Client: What are the target and the starting design?

Consultant: The target is a putative quinol monooxygenase from Oxalobacteraceae, possibly one domain of it: MQELIVIATLSAKPGHEAVIKAAVERIVPPTRAEDGCTRYDPHIDLEHPGRYVIVEAWRDAEAHQRHLATPHFLELVKTIDGLADIQILKLNQLL

The starting binder is a nanobody: EVQLVESGGGVVQPGGSLRLSCVASRIISNLDMMAWYRQTPGNQRDWLATIVLEDITMYADSVKGRFTVSRDNAKNTVYLQMNSLRPEDTALYYCRDYFNGYWGQGTLVTVSS

Structure prediction before any mutation:
């Protein structure tokens, strides 16, 4: 069965870039330790300061859903609310 | 594209109750995280409640104990049960598909004596 690929984009509102960057950095170690997380790699968009992109791979959709219920994910949501937008793209690898 | 349609707004007396609904269109979307906001004229949208997955909920202090968010995944619908309504709850109420950044058009709630 194919892994679930997730692209998460966090777009900080002006003036909040550093707070959002720190929040992204904080979530990485506990997320990488989750059962079913096979990849969790944050990136900075070279063309848009304050846009952070996380490339994720999960064993299956249930593993990603369990991630959404973790304390570290819910803390990220509380931290970024009002300061950034988040968008999630769920993908199957094509080739 | 995902479309969100709110309904259930109306005029109610102080102390009354309303149930708002937010129906997602037939477009397949990530409905794992849905939220309710409200807005009065000239102000930013205020966050009220969030539901994650089936039953993980969070509430703003201003509505905790009076409002309950819930969902019916078979109907692609999120609900906001509003009890003990006050005149300051008068606002345009929006649901949000948090992960896709999509907003509904809003449903008006008026609480007046």
């Amino acid at each position: 069965m194919q892994e679930l690929i997730v692209i998460a984009t966090l777009s900080a509102k002006p003036g909040h870039e550093a707070v959002i960057k720190a929040a992204v950095e904080r979530i990485v170690p506990p997320t990488r330790a989750e059962d079913g997380c096979t990849r969790y790699d944050p990136h900075i968009d070279l063309e848009h300061p304050g846009r952070y992109v996380i490339v994720e791979a999960w064993r299956d959709a249930e593993a990603h859903q369990r991630h959404l219920a973790t304390p570290h994910f819910l803390e990220l949501v509380k931290t970024i609310d009002g300061l950034a937008d988040i968008q999630i793209l769920k993908l199957n690898q094509l080739l | 594209e995902v479309q969100l349609v709110e309904s259930g707004g109306g005029v109610v007396q102080p102390g009354g109750s309303l149930r708002l609904s937010c129906v997602a269109s037939r477009i397949i979307s990530n409905l794992d995280m849905m939220a309710w906001y409200r807005q009065t004229p000239g102000n930013q949208r205020d966050w009220l409640a969030t539901i994650v997955l089936e039953d993980i909920t969070m509430y703003a202090d201003s509505v905790k104990g009076r409002f309950t968010v819930s969902r019916d995944n078979a109907k692609n619908t999120v609900y906001l049960q509003m009890n003990s309504l006050r005149p300051e709850d008068t606002a345009l109420y929006y649901c949000r598909d948090y992960f896709n950044g999509y907003w509904g058009q809003g449903t008006l709630v008026t609480v007046s004596s």

Numbering is sequential along each chain, not by an antibody scheme. All structures and binding effects here are computed predictions, not measurements.

Client: How does the binder sit?

Consultant: It spans a helical face and a strand. In CDR1, Asn30 touches target Lys90, Asp32 meets Leu68 and forms a salt bridge with Lys90, and Met33 rests on Val77. In CDR2, Val52, Leu53, Ile56 and Met58 lie against the target's helical Leu68, Gln65, Ala69 and Lys78, respectively. CDR3, with Arg96, Tyr98 and Phe99, follows the target strand from Asp85 to Ile88. Framework Tyr37 hydrogen-bonds to target Asp81.

Client: Take tyrosine in place of Phe99, which contacts target Leu68, Phe73 and Ile88 and bonds to Ile88's backbone. How does that compare with the start?

Consultant: It is predicted to bind better and becomes the running best. Tyr99 lies against target His64, Leu68, Ile88 and Lys90, and Tyr98 now makes the backbone bond. The pose shifts: binder Leu53 moves onto Leu68 and Ala69, Ile56 reaches Leu74, and Tyr37 and Val52 lose their contacts. The hydroxyl may suit the more polar surroundings, though the repositioning could matter as much.

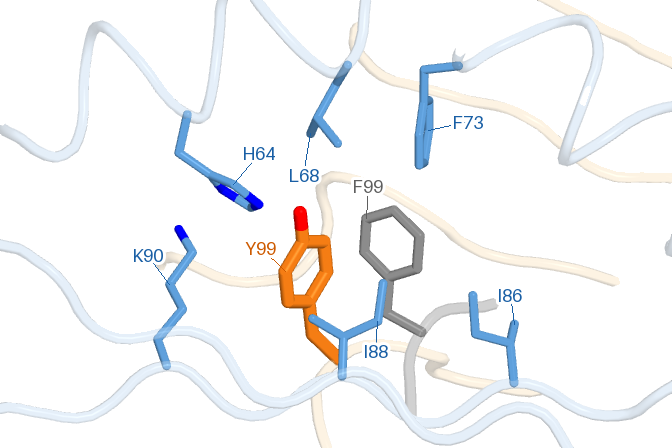
Tyrosine in place of Phe99 near target His64, Leu68, Ile88 and Lys90, with the old side chain gray, the new one orange and target residues blue. Each close-up shows one of several predicted models, with close polar atoms joined by dashes; the text follows the consensus of the predictions, so the two can differ.

Client: Rank this against the running best: phenylalanine in place of both Met33 and Tyr99, and asparagine in place of Gly101. Met33 touches target Phe73 and Val77, and Gly101 grazes Gln87.

Consultant: The running best is predicted to bind far more strongly. Phe33 adds target Ile88, Phe99 keeps the tyrosine's partners, and Asn101 rests on Gln87. Those contacts don't explain the loss, and no single mutation can be blamed.

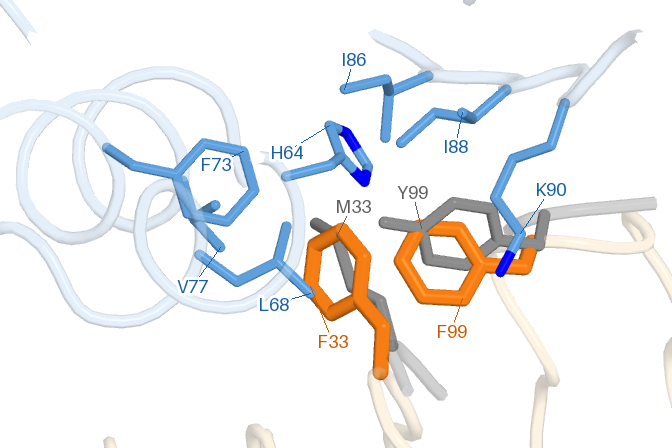
Phenylalanine in place of Tyr99 and Met33, with target His64, Leu68, Phe73, Val77 and Ile88.

Client: Tyr98 rests on target Ile86 and bonds to Ile88's backbone. With arginine in its place, do we lose affinity?

Consultant: Yes, predicted affinity falls sharply, and no reliable pose emerges. A flexible, charged side chain probably cannot replace the ring against hydrophobic Ile86.

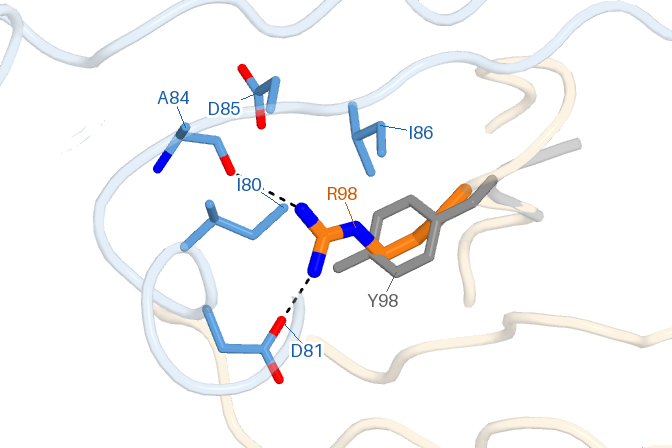
Arginine in place of Tyr98, near target Asp81, Asp85 and Ile86.

Client: Would I regret ordering asparagine in place of Leu53, which sits on target Leu68 and Ala69?

Consultant: Probably; predicted binding gets much worse, and the binder's placement becomes uncertain. That helical patch is nonpolar, so an amide is likely a poor cover for it.

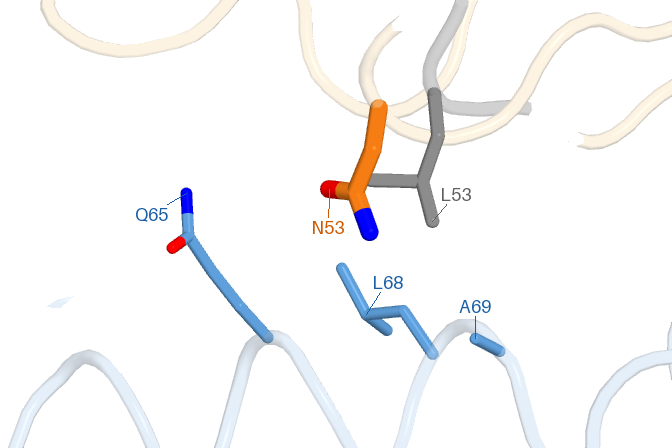
Asparagine in place of Leu53, beside target Gln65, Leu68 and Ala69.

Client: Arg96 forms a salt bridge with target Asp85. How does tryptophan in its place compare?

Consultant: It is predicted to bind comparably, so the running best stays. Trp96 hydrogen-bonds to the backbone of target Ile86, which may make up for the lost salt bridge.

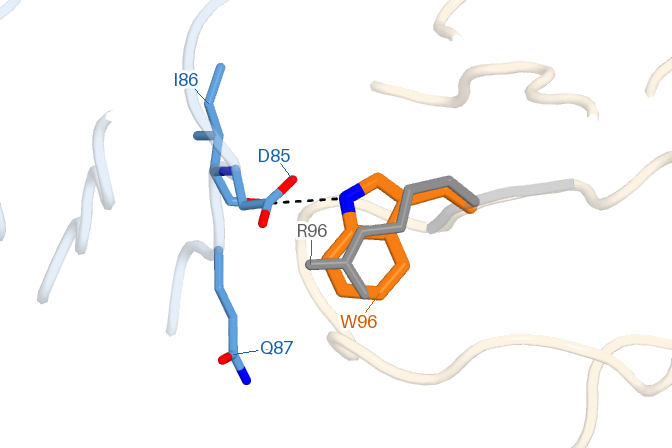
Tryptophan in place of Arg96, beside target Asp85, Ile86 and Gln87.

Client: Which binds more strongly, isoleucine in place of that same Arg96, or the running best?

Consultant: The running best, by prediction. Ile96 makes no lasting contact with the target. Short and nonpolar, it presumably offers nothing in exchange for the salt bridge.

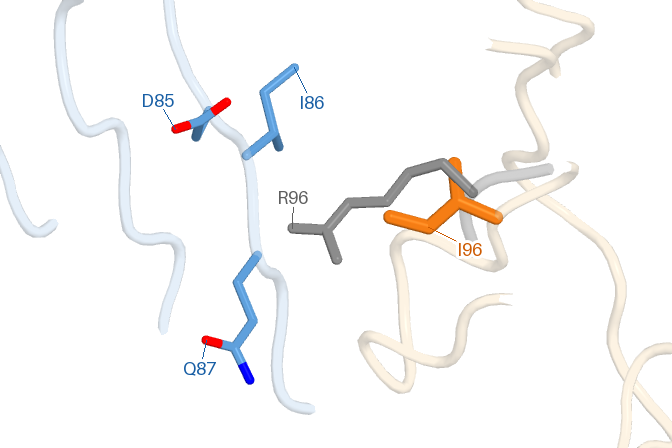
Isoleucine in place of Arg96, with target Asp85, Ile86 and Gln87.

Client: Do we lose affinity with aspartate in place of Asn30, leucine in place of Arg96 and alanine in place of Tyr98? Asn30 only brushes target Lys90, while the others hold the strand.

Consultant: Yes, predicted affinity drops steeply, with no dependable pose. Removing both the salt bridge and the ring plausibly loosens the strand contact, but the effects cannot be separated.

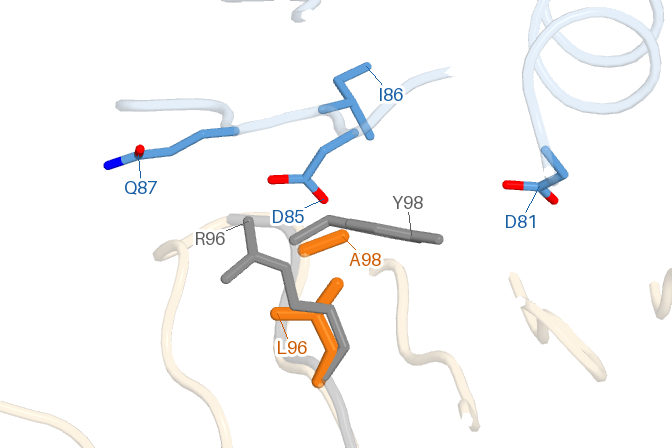
Alanine in place of Tyr98 and leucine in place of Arg96, laid onto the earlier pose near target Asp85 and Ile86.

Client: Would I regret lysine in place of Asn30, tryptophan in place of Tyr98 and tyrosine in place of Asn100? Asn100 lightly touches target Gln87 and Ile88.

Consultant: Probably; binding is predicted to be far worse, and the pose is unresolved. Larger rings might crowd the strand, or binder Lys30 might repel target Lys90; this candidate cannot tell us which.

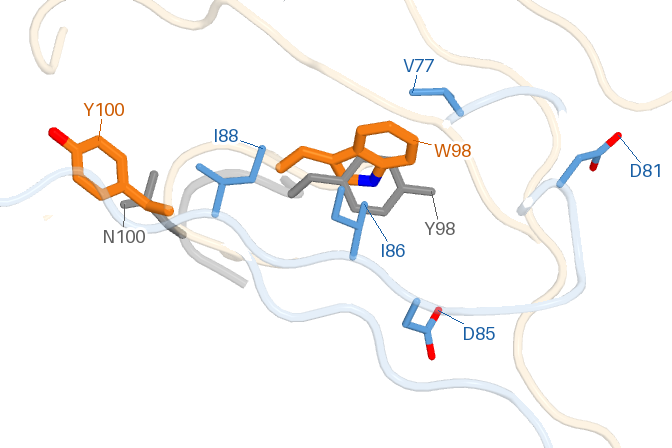
Tryptophan in place of Tyr98 and tyrosine in place of Asn100, near target Asp85, Ile86 and Ile88.

Client: How does leucine in place of Tyr98 compare on its own, at that contact with target Ile86?

Consultant: It is predicted to bind far worse, without a trustworthy pose. Hydrophobicity alone seems insufficient; tyrosine's flat shape or its hydroxyl may be needed.

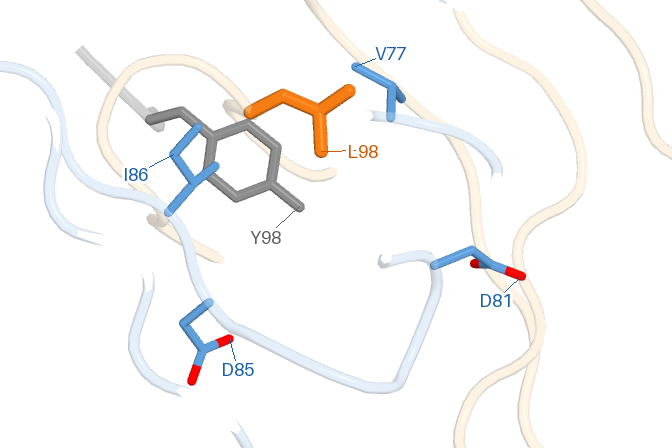
Leucine in place of Tyr98, among target Val77, Asp81, Asp85 and Ile86.

Client: Rank histidine in place of Arg96, the partner of target Asp85, against the running best.

Consultant: The running best is predicted to be stronger. His96 only skims target Ile86. Shorter and mostly uncharged, it apparently manages neither arginine's salt bridge nor tryptophan's hydrogen bond.

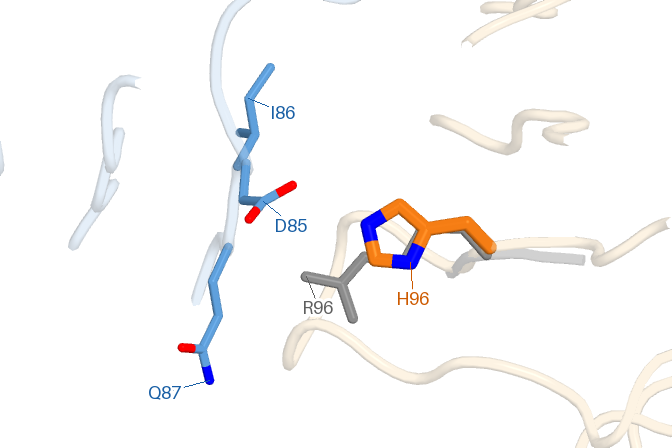
Histidine in place of Arg96, next to target Asp85, Ile86 and Gln87.

Client: Do we lose affinity with only phenylalanine in place of Met33, which lies on target Phe73 and Val77?

Consultant: Yes, a great deal in the prediction. Phe33 keeps both partners and adds target Ile86 and Ile88, so the contacts don't account for it. Perhaps the rigid ring fits poorly in this version of the binder.

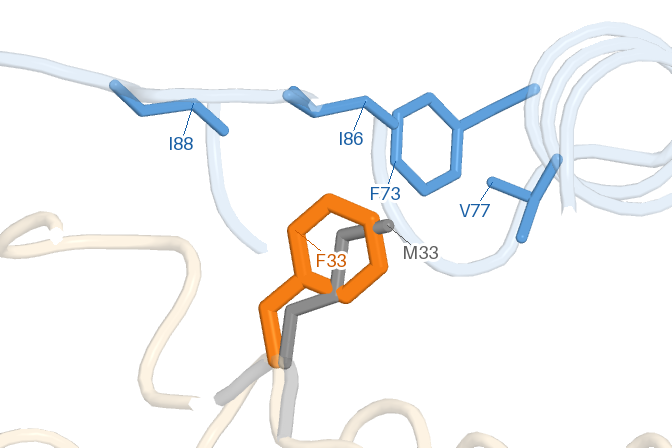
Phenylalanine in place of Met33, among target Phe73, Val77, Ile86 and Ile88.

Client: Would I regret serine in place of Leu53, asparagine in place of Arg96 and aspartate in place of Tyr99? Their present partners include target Ala69, Asp85 and Ile88, respectively.

Consultant: Probably; predicted binding worsens greatly, and no clear pose is found. Small polar residues likely give up packing on both helix and strand, though each one's share is unknown.

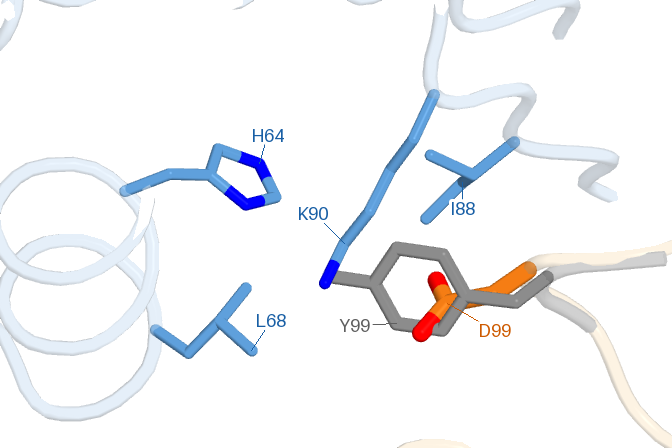
Aspartate in place of Tyr99, laid onto the earlier pose beside target His64, Leu68, Ile88 and Lys90.

Client: Tyr99 sits among target His64, Leu68, Ile88 and Lys90. How does lysine in its place compare?

Consultant: It is predicted to bind much worse, with its position on the target in doubt. Lysine loses the ring's broad surface and may bring a like charge near target Lys90.

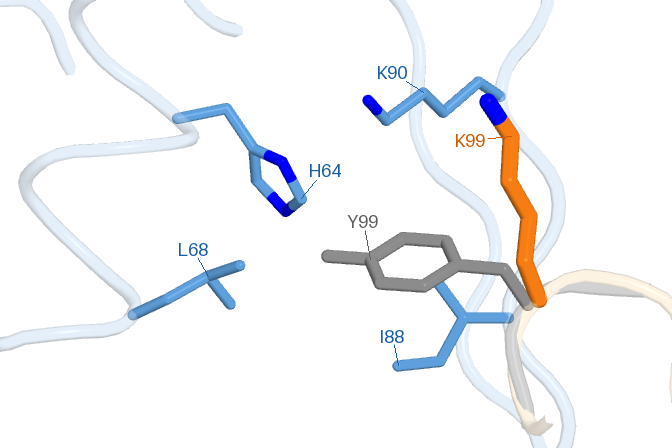
Lysine in place of Tyr99, laid onto the earlier pose near target His64, Leu68, Ile88 and Lys90.

Client: Rank asparagine in place of Tyr59, tyrosine in place of Arg96 and phenylalanine in place of Tyr99 against the running best. Of these, only Tyr59 has no steady target contact.

Consultant: They look equivalent in the prediction, so the running best stays. Asn59 remains uninvolved, Tyr96 hydrogen-bonds to target Ile86's backbone as tryptophan does, and Phe99 keeps the same partners. This suggests that the hydroxyl at 99 is dispensable, at least in this combination.

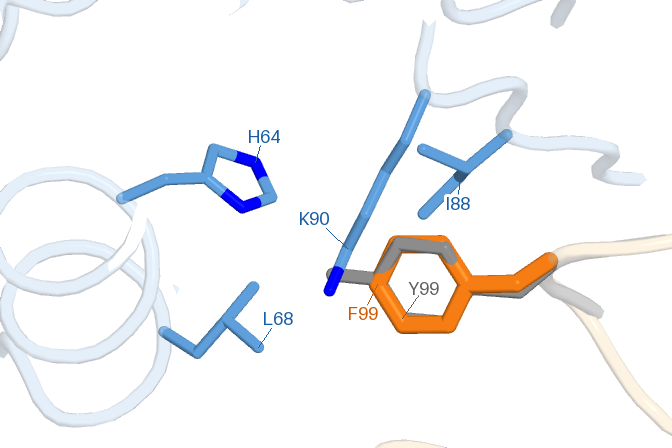
Phenylalanine in place of Tyr99, with target His64, Leu68, Ile88 and Lys90.

Client: Met58 lies against target Val77 and Lys78. With phenylalanine in its place, do we lose affinity?

Consultant: No, we are predicted to gain it, and this becomes the running best. Phe58 keeps those contacts and adds target Leu74, while binder Leu53 picks up Gln65. The ring probably covers this exposed helical surface more fully.

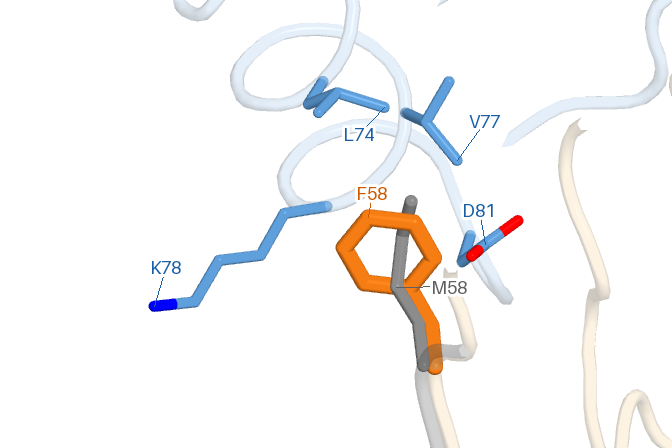
Phenylalanine in place of Met58, with target Leu74, Val77, Lys78 and Asp81.

Client: Would I regret aspartate in place of Ser29, phenylalanine in place of Met33 and glycine in place of Asn100? Ser29 has no regular partner, Met33 touches target Phe73 and Val77, and Asn100 now bonds to Ile88's backbone.

Consultant: No, predicted binding improves, and all three carry into the running best. Asp29 forms a salt bridge with target Lys90, Phe33 extends to Ile86 and Ile88, and Gly100 keeps the backbone bond. Binder Arg96 also gains a hydrogen bond to Ile86's backbone.

Phe33 makes the same contacts as when it fares badly alone, so context evidently matters. The salt bridge, glycine's flexibility or the inherited Phe58 might make the difference, but none can take sole credit.

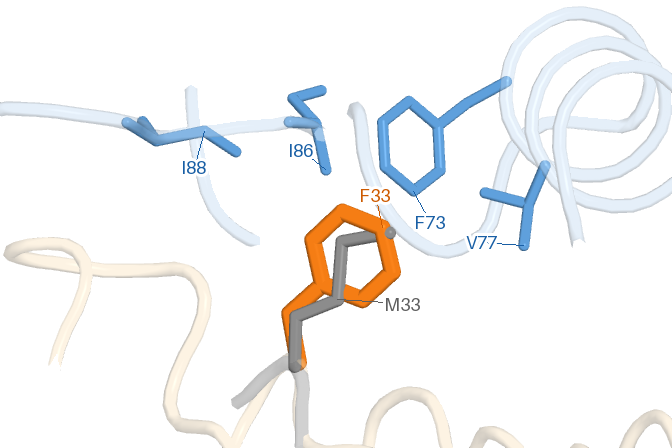
Phenylalanine in place of Met33, beside target Phe73, Val77, Ile86 and Ile88.

Client: How does arginine in place of Phe58, methionine in place of Arg96 and tyrosine in place of Gly100 compare? Phe58 covers the target helix, and the others bond to the strand.

Consultant: That candidate is predicted to bind far worse and has no convincing pose. Lost ring packing, a positive charge near target Lys78, the missing salt bridge and bulk at 100 could each contribute.

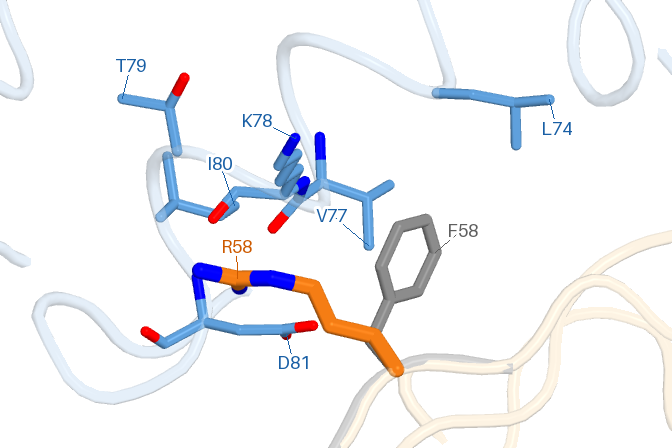
Arginine in place of Phe58, laid onto the earlier pose near target Leu74, Val77 and Lys78.

Client: Rank just arginine in place of Gly100, with its backbone bond to target Ile88, against the running best.

Consultant: The running best is predicted to bind more strongly. Arg100 keeps that bond and adds a backbone hydrogen bond to target Gln87, so the contacts leave the drop unexplained. Reduced loop flexibility or charge near target Lys90 may be the cost.

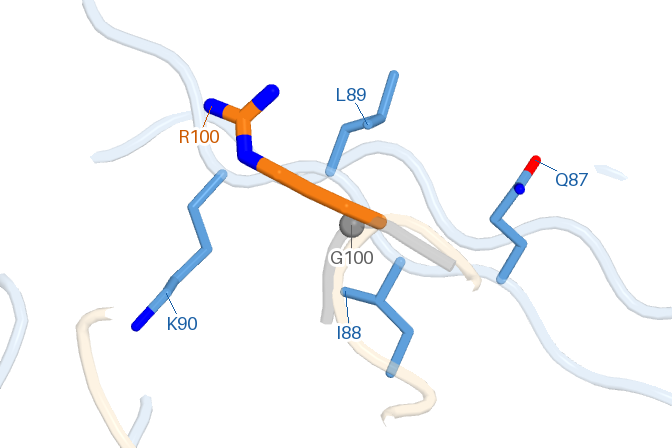
Arginine in place of Gly100, along target Gln87, Ile88, Leu89 and Lys90.

Client: Do we lose affinity with isoleucine in place of Val52, phenylalanine in place of Tyr99 and arginine in place of Gly100? Val52 now touches target Leu74, Tyr99 hydrogen-bonds to His64, and Gly100 to Ile88.

Consultant: Yes, predicted affinity falls a long way. Ile52 contacts target Val77 instead, Phe99 keeps its packing but loses the His64 bond, and Arg100 merely grazes Ile88. Since arginine alone costs less, the other mutations probably add to the loss.

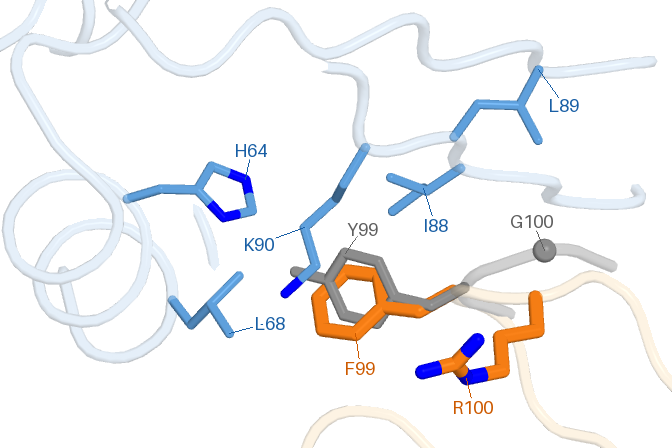
Phenylalanine in place of Tyr99 and arginine in place of Gly100, near target His64, Leu68, Ile88 and Lys90.

Client: Which design is best overall?

Consultant: The one carrying Asp29, Phe33, Phe58, Tyr99 and Gly100, predicted to bind far better than the start, with a confidently modelled interface: EVQLVESGGGVVQPGGSLRLSCVASRIIDNLDFMAWYRQTPGNQRDWLATIVLEDITFYADSVKGRFTVSRDNAKNTVYLQMNSLRPEDTALYYCRDYYGGYWGQGTLVTVSS

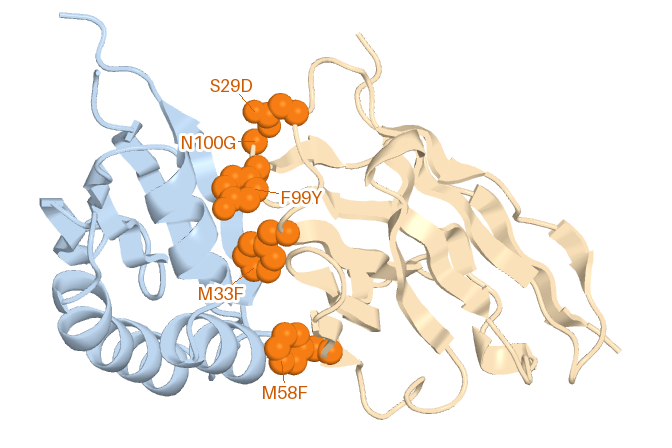
The whole final complex, target pale blue and binder pale orange, with side chains that differ from the start as orange spheres.

Client: What does this target want from a binder?

Consultant: The predictions favor nonpolar cover on the helical face: binder Leu53 on target Leu68 and Ala69, and Phe58 on Leu74, Val77 and Lys78. Along the strand, they favor tyrosine at binder position 98 against target Ile86, an aromatic ring at 99, preferably tyrosine, and backbone hydrogen bonds to Ile88. Binder position 96 does well with a long side chain that bonds to target Asp85 or Ile86's backbone, such as arginine or tryptophan. Asp29 opposite target Lys90, Phe33 and Gly100 are favored as a set, with Phe58 present.

They argue against replacing Tyr98, small polar residues at 53, charge at 99, isoleucine or histidine at 96, arginine at 100, and phenylalanine at 33 without its companions. More contacts alone do not ensure better predicted binding.